# Nanobody substitutions against an S4 domain protein

The target is a bacterial RNA-binding S4 domain-containing protein.

Target sequence: MQEINIHTEYIKLDQLLKWANIADSGAFAKLIIQNGDVKVNGEVVLSRGKKIYKGDIIEVNGVGSFKVV

Starting nanobody, numbered sequentially along the chain: QVQLQESGGGLVQAGGSLRLSCTTSGRTFGIYTVSWFRQAPGEEREFVGAIFWSTGRTYYADSVKGRFTISRDNAKNTFYLQMNSLKTEDTAVYYCAARHTDPGGSILEARKYWGQGTQVTVSS

The two are predicted to dock like this:
């Protein structure tokens, strides 16, 4: 499982997708999230502002799974 | 590396249609996202839409949803932006961009490549 390093206690989900090179803009990140293409710890999340902490598992449909560290 | 070239821009009357092409060359096997952006003079670059390679899933900005369609032709390494019901507000330089990673590589280290842009002018 690939790891995403963050330098803070948490990161918002849309910012995480940009940080990880999954989305090239906030508008794209929002669309991915709001279309139900992202799971956090096994559950679909529709909120672009969802706080993601170290230890969380992110799944992006068609891209892969990532552990935040 | 990866090269992108847009084509198909031009002058069209409002209400008309235009199809843009984004032809990819070089190390194309690692492309996993193709995006379209546009920029009018004096404005920030605006996301238009994108396609994920693996799922074929497309995403559109609200301003173009229902009017623009992204598709691909794998045999030609080409992505299309079909633009219908064009408005004067759609006037801009349109760019395609791709995100690429080597086979077996991490998308966290993916590179982004831009085309040179194609002008679309919608007259009333």
């Amino acid at each position: 499982m690939q790891e995403i390093n963050i330098h803070t206690e948490y990161i918002k989900l849309d910012q995480l997708l940009k940080w990880a090179n999954i989305a090239d803009s906030g508008a794209f990140a929002k669309l991915i999230i709001q279309n139900g293409d992202v799971k956090v710890n096994g559950e679909v999340v529709l909120s672009r502002g969802k706080k993601i902490y170290k230890g969380d598992i992110i799944e992006v449909n068609g891209v892969g799974s990532f552990k935040v560290v | 590396q990866v090269q992108l070239q847009e084509s198909g821009g031009g002058l069209v009357q409002a209400g008309g249609s235009l199809r843009l092409s984004c032809t990819t060359s070089g190390r194309t096997f690692g492309i996993y996202t193709v995006s379209w952006f546009r920029q009018a003079p004096g404005e920030e670059r605006e996301f238009v839409g994108a396609i994920f390679w693996s799922t074929g899933r497309t995403y559109y900005a609200d301003s173009v949803k229902g009017r623009f369609t992204i598709s691909r032709d794998n045999a030609k390494n080409t992505f299309y932006l079909q633009m219908n019901s064009l408005k004067t507000e759609d006037t801009a330089v349109y760019y395609c961009a791709a995100r690429h990673t080597d086979p077996g590589g991490s998308i966290l280290e993916a590179r982004k490549y831009w085309g040179q842009g194609t002008q679309v002018t919608v007259s009333s």

All structures and outcomes below are predictions from a structural model, plausible but not checked by experiment.

## CDR2 and the contacts around target N21

The first mutant changes S to H at position 54 of the binder, in CDR2, where the serine hydrogen-bonds to the backbone of target G62. The calculation is indifferent, and the starting design remains the current lead. H54 makes no lasting contact with the target, which suggests that the serine's bond is dispensable.

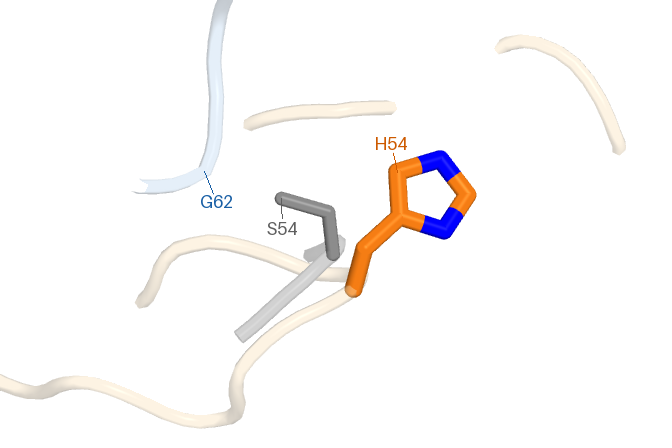
S to H at position 54 beside target G62, with the old side chain in gray, the new one in orange and the target in blue. Only one of the repeated predictions is pictured each time, with dashes for its possible hydrogen bonds; the text counts only contacts that most of the models share.

Next, F to H at position 52 is paired with A to R at position 110. F52 rests against target F28, I32 and V63, while A110 in CDR3 grazes target N21. The pair is disfavored by the calculation. The model cannot place this mutant reliably, so although a polar histidine may suit that hydrophobic patch poorly, neither substitution can be singled out.

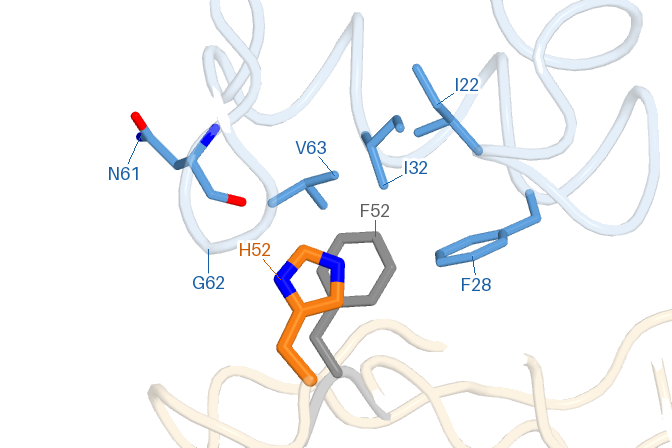
F to H at position 52, with target residues including F28, I32 and V63.

A to Y at position 110 replaces only the small side chain next to target N21. This too is disfavored. Again there is no dependable bound arrangement to inspect, but arginine and tyrosine are both large, so room here may be limited.

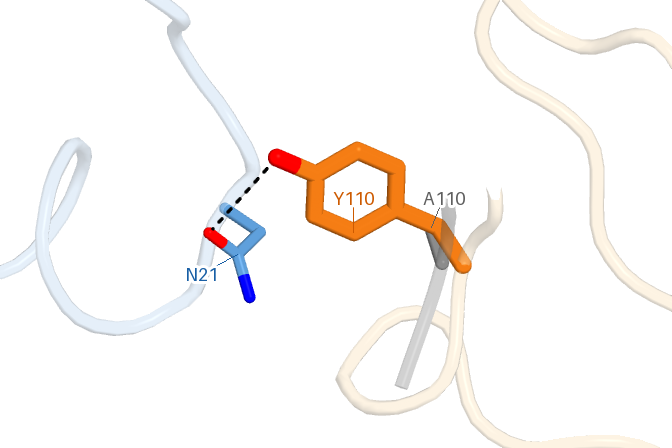
A to Y at position 110, with target N21.

In CDR1, Y to F at position 32 alters a residue that hydrogen-bonds to the backbone of target N21. The mutant comes out about level with the current lead and is not kept. Lacking the hydroxyl, F32 only brushes N21, a loss that this version of the binder appears to tolerate.

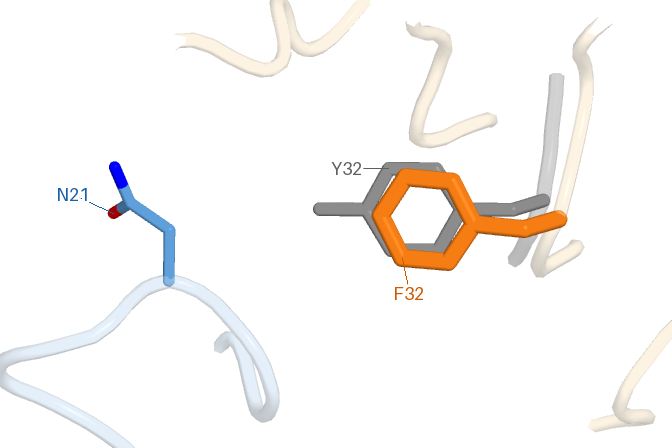
Y to F at position 32, with target N21.

T to S at position 55 trims a CDR2 residue in faint contact with target N61 and G62. The calculation shows no real preference, and threonine stays. S55 still skims G62, while binder R99 loses its hydrogen bond to target N21, hinting that this bond contributes little.

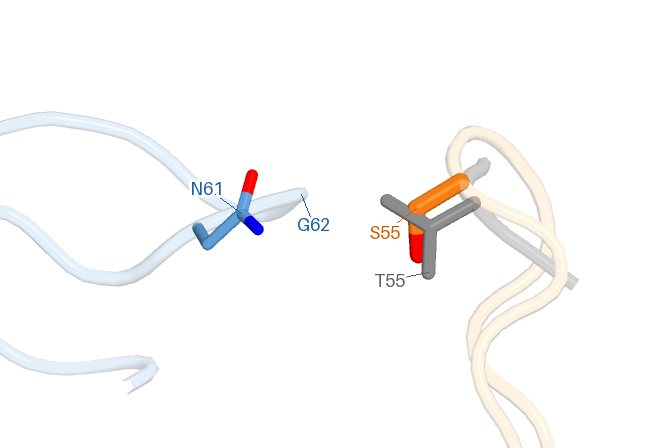
T to S at position 55, with target N61 and G62.

## Around target D24, F28 and G62

R to L at position 99, in CDR3, replaces an arginine that hydrogen-bonds to target N21 and lies against both N21 and D24. The calculation favors this mutant, which becomes the current lead. L99 keeps only the D24 contact, but packing appears elsewhere: binder F37 meets target S25, binder T55 meets target G62, and binder A110 meets target N21. The arginine formed no salt bridge with D24 despite its charge, and a compact nonpolar side chain may let the surfaces settle closer.

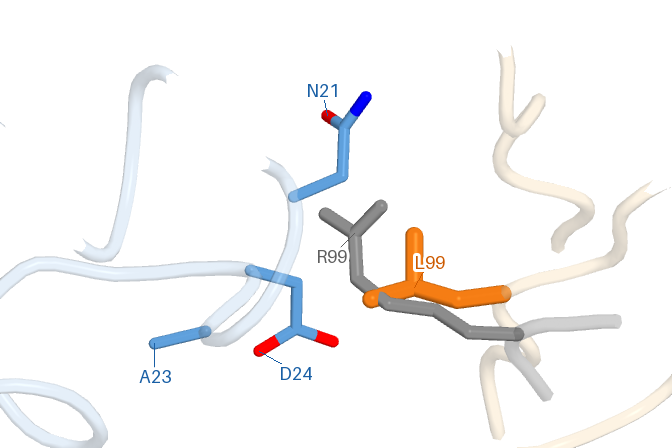
R to L at position 99, with target N21, A23 and D24.

With L99 in place, T to S at position 33 removes a methyl group from a residue packed against target F28. This substitution is favored and is carried forward. S33 has only slight contact with F28, and the backbone of binder I107 gains a hydrogen bond to target Q2. The smaller side chain may ease crowding beside the aromatic ring, allowing a small shift that reaches CDR3.

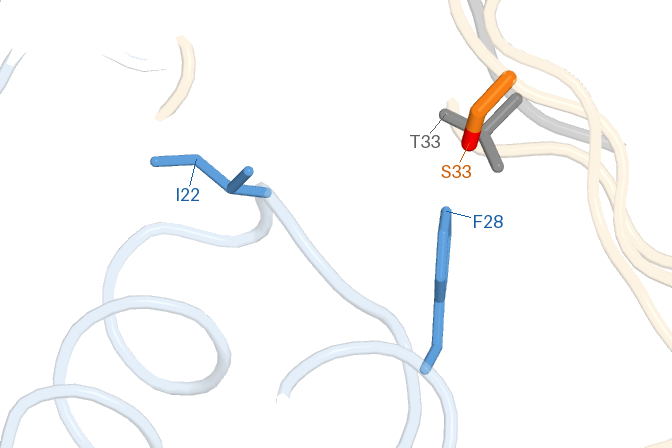
T to S at position 33, with target I22 and F28.

The next mutant combines S to R at position 54 with G to S at position 105. S54 bonds to the backbone of target G62, and G105 has no persistent partner. Favored by the calculation, the pair joins L99 and S33 in the current lead. R54 merely grazes G62, S105 lightly touches target Q2, and binder K112 loses a hydrogen bond to the backbone of target D24. These contacts do not explain the gain, and neither substitution can be credited alone.

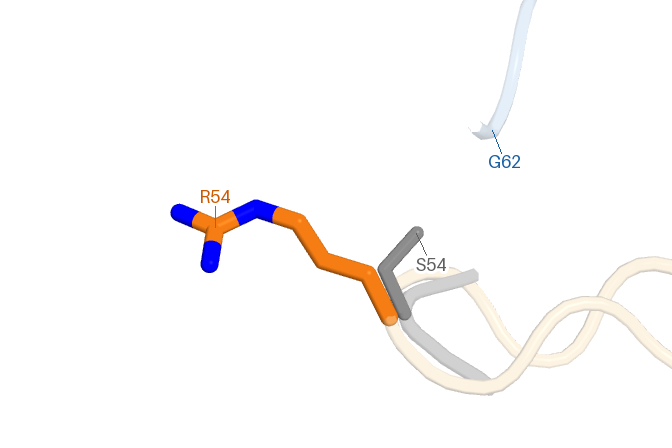
S to R at position 54, with target G62.

## The hydrophobic patch and the target's N21 loop

F to M at position 52 now comes with S to E at position 106. F52 sits against target F28, I32, G62 and V63, while S106 is in marginal contact with target Q2 and E3. The calculation disfavors the combination. M52 keeps all but the G62 contact, and E106 forms a backbone-to-backbone hydrogen bond with E3 while bringing their negative charges close. Binder Y32 and S33 gain packing, but binder T55 and Y59 lose some, and the I107 backbone bond to target Q2 disappears. Either substitution could be responsible.

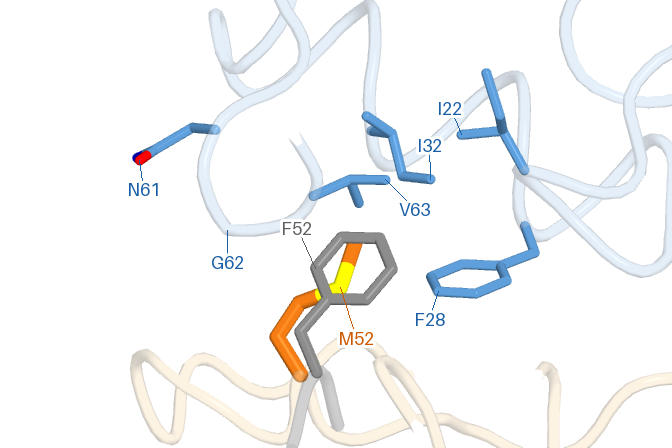
F to M at position 52, with target residues including F28, I32, G62 and V63.

Y to F at position 32 returns on the current lead, again removing the hydroxyl that bonds to the backbone of target N21. This time it is disfavored. F32 makes only glancing contact with target N21 and I22. The same bond was expendable in the starting design, so its value seems to depend on how the rest of the binder sits.

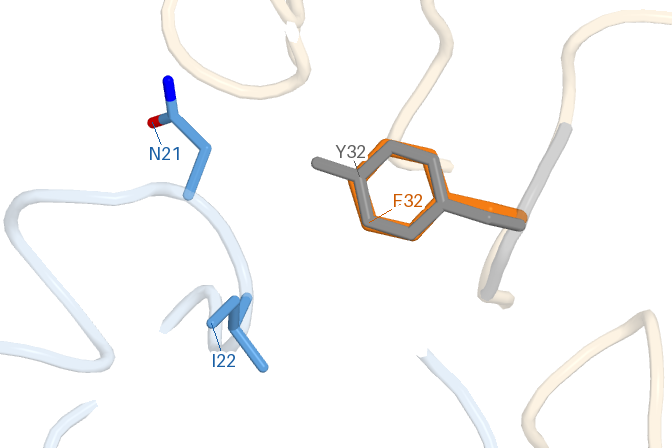
Y to F at position 32, with target N21 and I22.

Made alone, F to M at position 52 replaces the ring that lies on target F28, I32, G62 and V63. The mutant is disfavored relative to the current lead. Methionine still reaches the hydrophobic side chains, but neither it nor binder T55 packs against G62, and binder Y59 loses its packing with target D37. A broad, rigid ring probably fills this patch and supports its neighbors better than a flexible chain does.

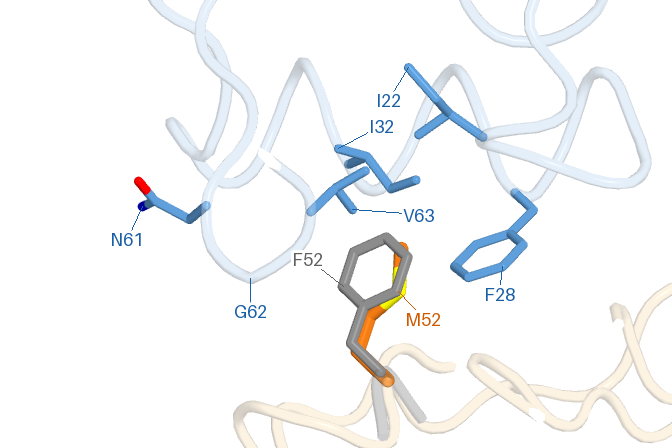
F to M at position 52, shown among target F28, I32, G62 and V63.

L to H at position 99 exchanges the leucine resting on target D24 for a polar ring. The calculation disfavors it, so leucine stays. H99 also rests on D24, and the contacts alone do not account for the difference. Since leucine is preferred to both arginine and histidine, the site may suit an aliphatic side chain despite the nearby acid.

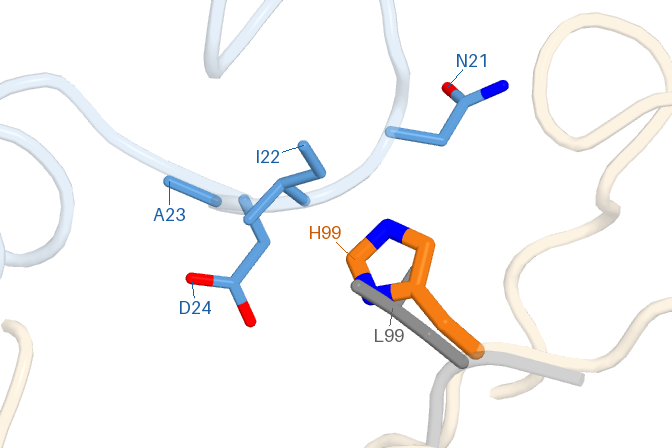
L to H at position 99, with target N21, I22, A23 and D24.

Another mutant joins Y to F at position 32 with T to L at position 101. Y32 bonds to the backbone of target N21, whereas T101 has no stable contact. The pair is disfavored. F32 only skims target N21 and I22, and L101 finds no steady partner. Binder K112 regains its bond to the backbone of target D24, while binder Y59 loses packing against target D37. The outcome resembles that of F32 alone, so the missing hydroxyl may be enough to explain it.

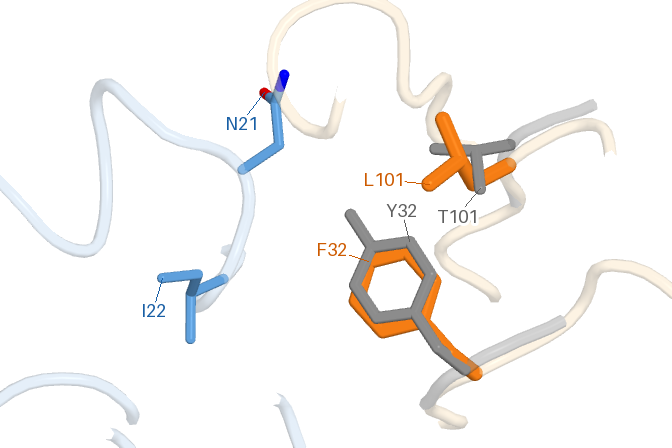
Y to F at position 32 and T to L at position 101, with target N21 and I22.

Y to F at position 32 is then combined with F to M at position 52, altering both the bond to target N21 and the ring on target F28, I32, G62 and V63. The calculation strongly disfavors this mutant. F32 just brushes target N21 and I22, and M52 loses G62. Binder S106 gains a hydrogen bond to target Q2, but the backbone of binder I107 loses its bond to N21, which survives either substitution alone. Loosening CDR1 and CDR2 together may therefore unsettle CDR3.

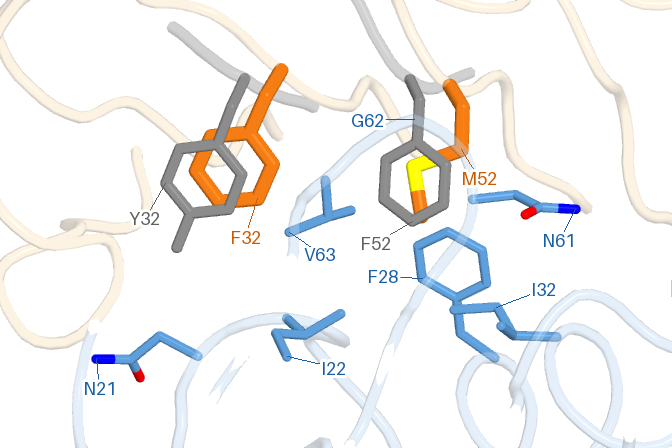
F to M at position 52 and Y to F at position 32, with target residues including N21, F28, I32 and V63.

## CDR3 and the target's N-terminal strand

T to L at position 101 is next paired with S to E at position 106. T101 has no regular partner, and S106 lightly touches target Q2 and E3. This mutant is heavily disfavored. L101 now packs against target F66, and E106 bonds backbone to backbone with E3, with their like charges close. The backbones of binder D102 and S105 gain bonds to Q2, yet binder I107 loses its backbone bonds to target Q2 and N21. The loop seems to rearrange, with the new contacts failing to compensate for the old.

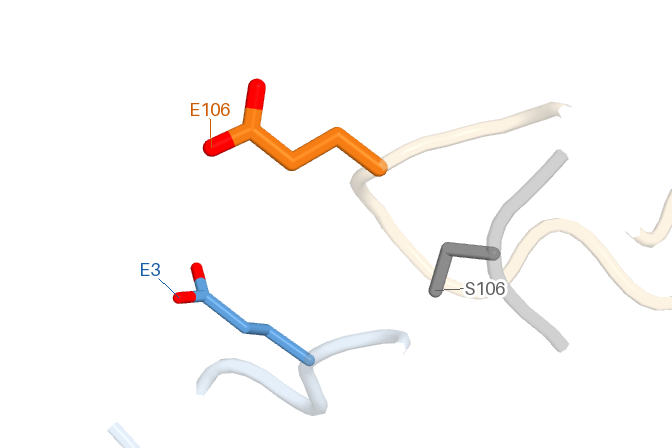
S to E at position 106 near target E3, with the old binder laid onto the new pose.

On its own, S to E at position 106 puts an acid in place of the serine that grazes target Q2 and E3. It is disfavored by a wide margin, so a large penalty does not require L101. Binder E106 and L108 form backbone bonds with E3, and binder S105 with Q2, while I107 again loses its bonds to Q2 and N21. No close approach of like charges appears here, so repulsion is unlikely to be the whole reason. Every E106 mutant loses the I107 bond to Q2 and the Y59 packing against target D37, which points to a shifted binding arrangement. The milder penalty alongside M52 may reflect that mutant's retention of the I107 bond to N21.

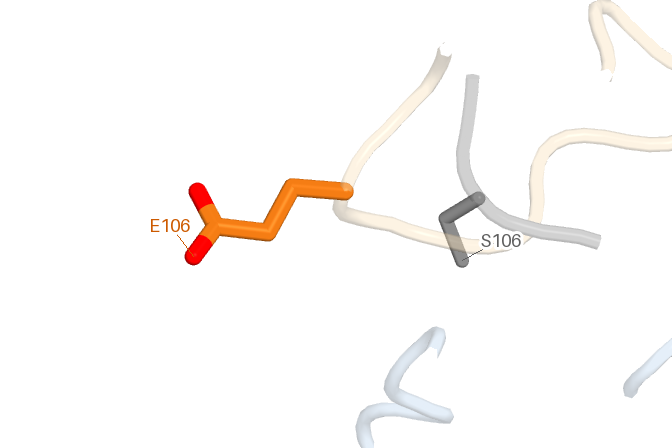
S to E at position 106, with the old binder laid onto the new pose.

## The whole interface

The best design carries T to S at position 33, S to R at position 54, R to L at position 99 and G to S at position 105. The calculation favors it strongly over the starting nanobody and predicts its interface with confidence.

Final sequence: QVQLQESGGGLVQAGGSLRLSCTTSGRTFGIYSVSWFRQAPGEEREFVGAIFWRTGRTYYADSVKGRFTISRDNAKNTFYLQMNSLKTEDTAVYYCAALHTDPGSSILEARKYWGQGTQVTVSS

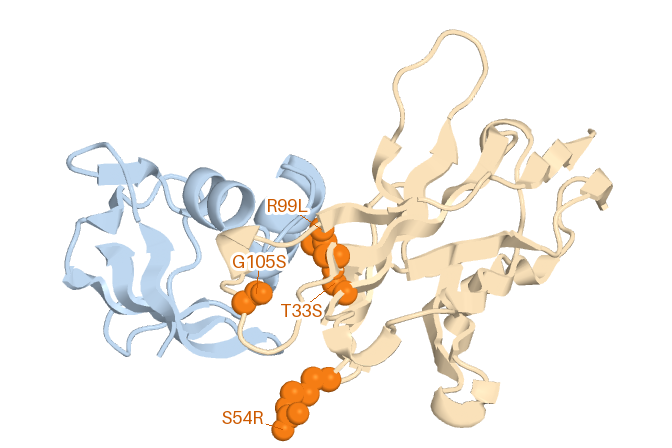
The final complex, with the target in pale blue, the binder in pale orange and the side chains that differ from the start as orange spheres.

The predictions favor a binder that covers the target's F28, L31 and I32 with aromatic side chains, here F47, F52 and Y59, with phenylalanine preferred to methionine at position 52. Binder R57 and K112 form salt bridges with target D37 and D24, respectively, though neither is varied here. In CDR3, hydrophobic I107 lies against target F66, and L108 against target I4, W19 and A20. The backbone bonds from I107 to target Q2 and N21 look worth preserving, especially the latter, which is lost in every strongly disfavored mutant.

Around this core, the predictions favor leucine at binder position 99, a small serine at 33, the pairing of R54 with S105 and, once these are present, a tyrosine at 32 to bond with the backbone of target N21. They argue against bulk at position 110 and, most strongly, against glutamate at 106 or giving up the Y32 hydroxyl and the F52 ring together.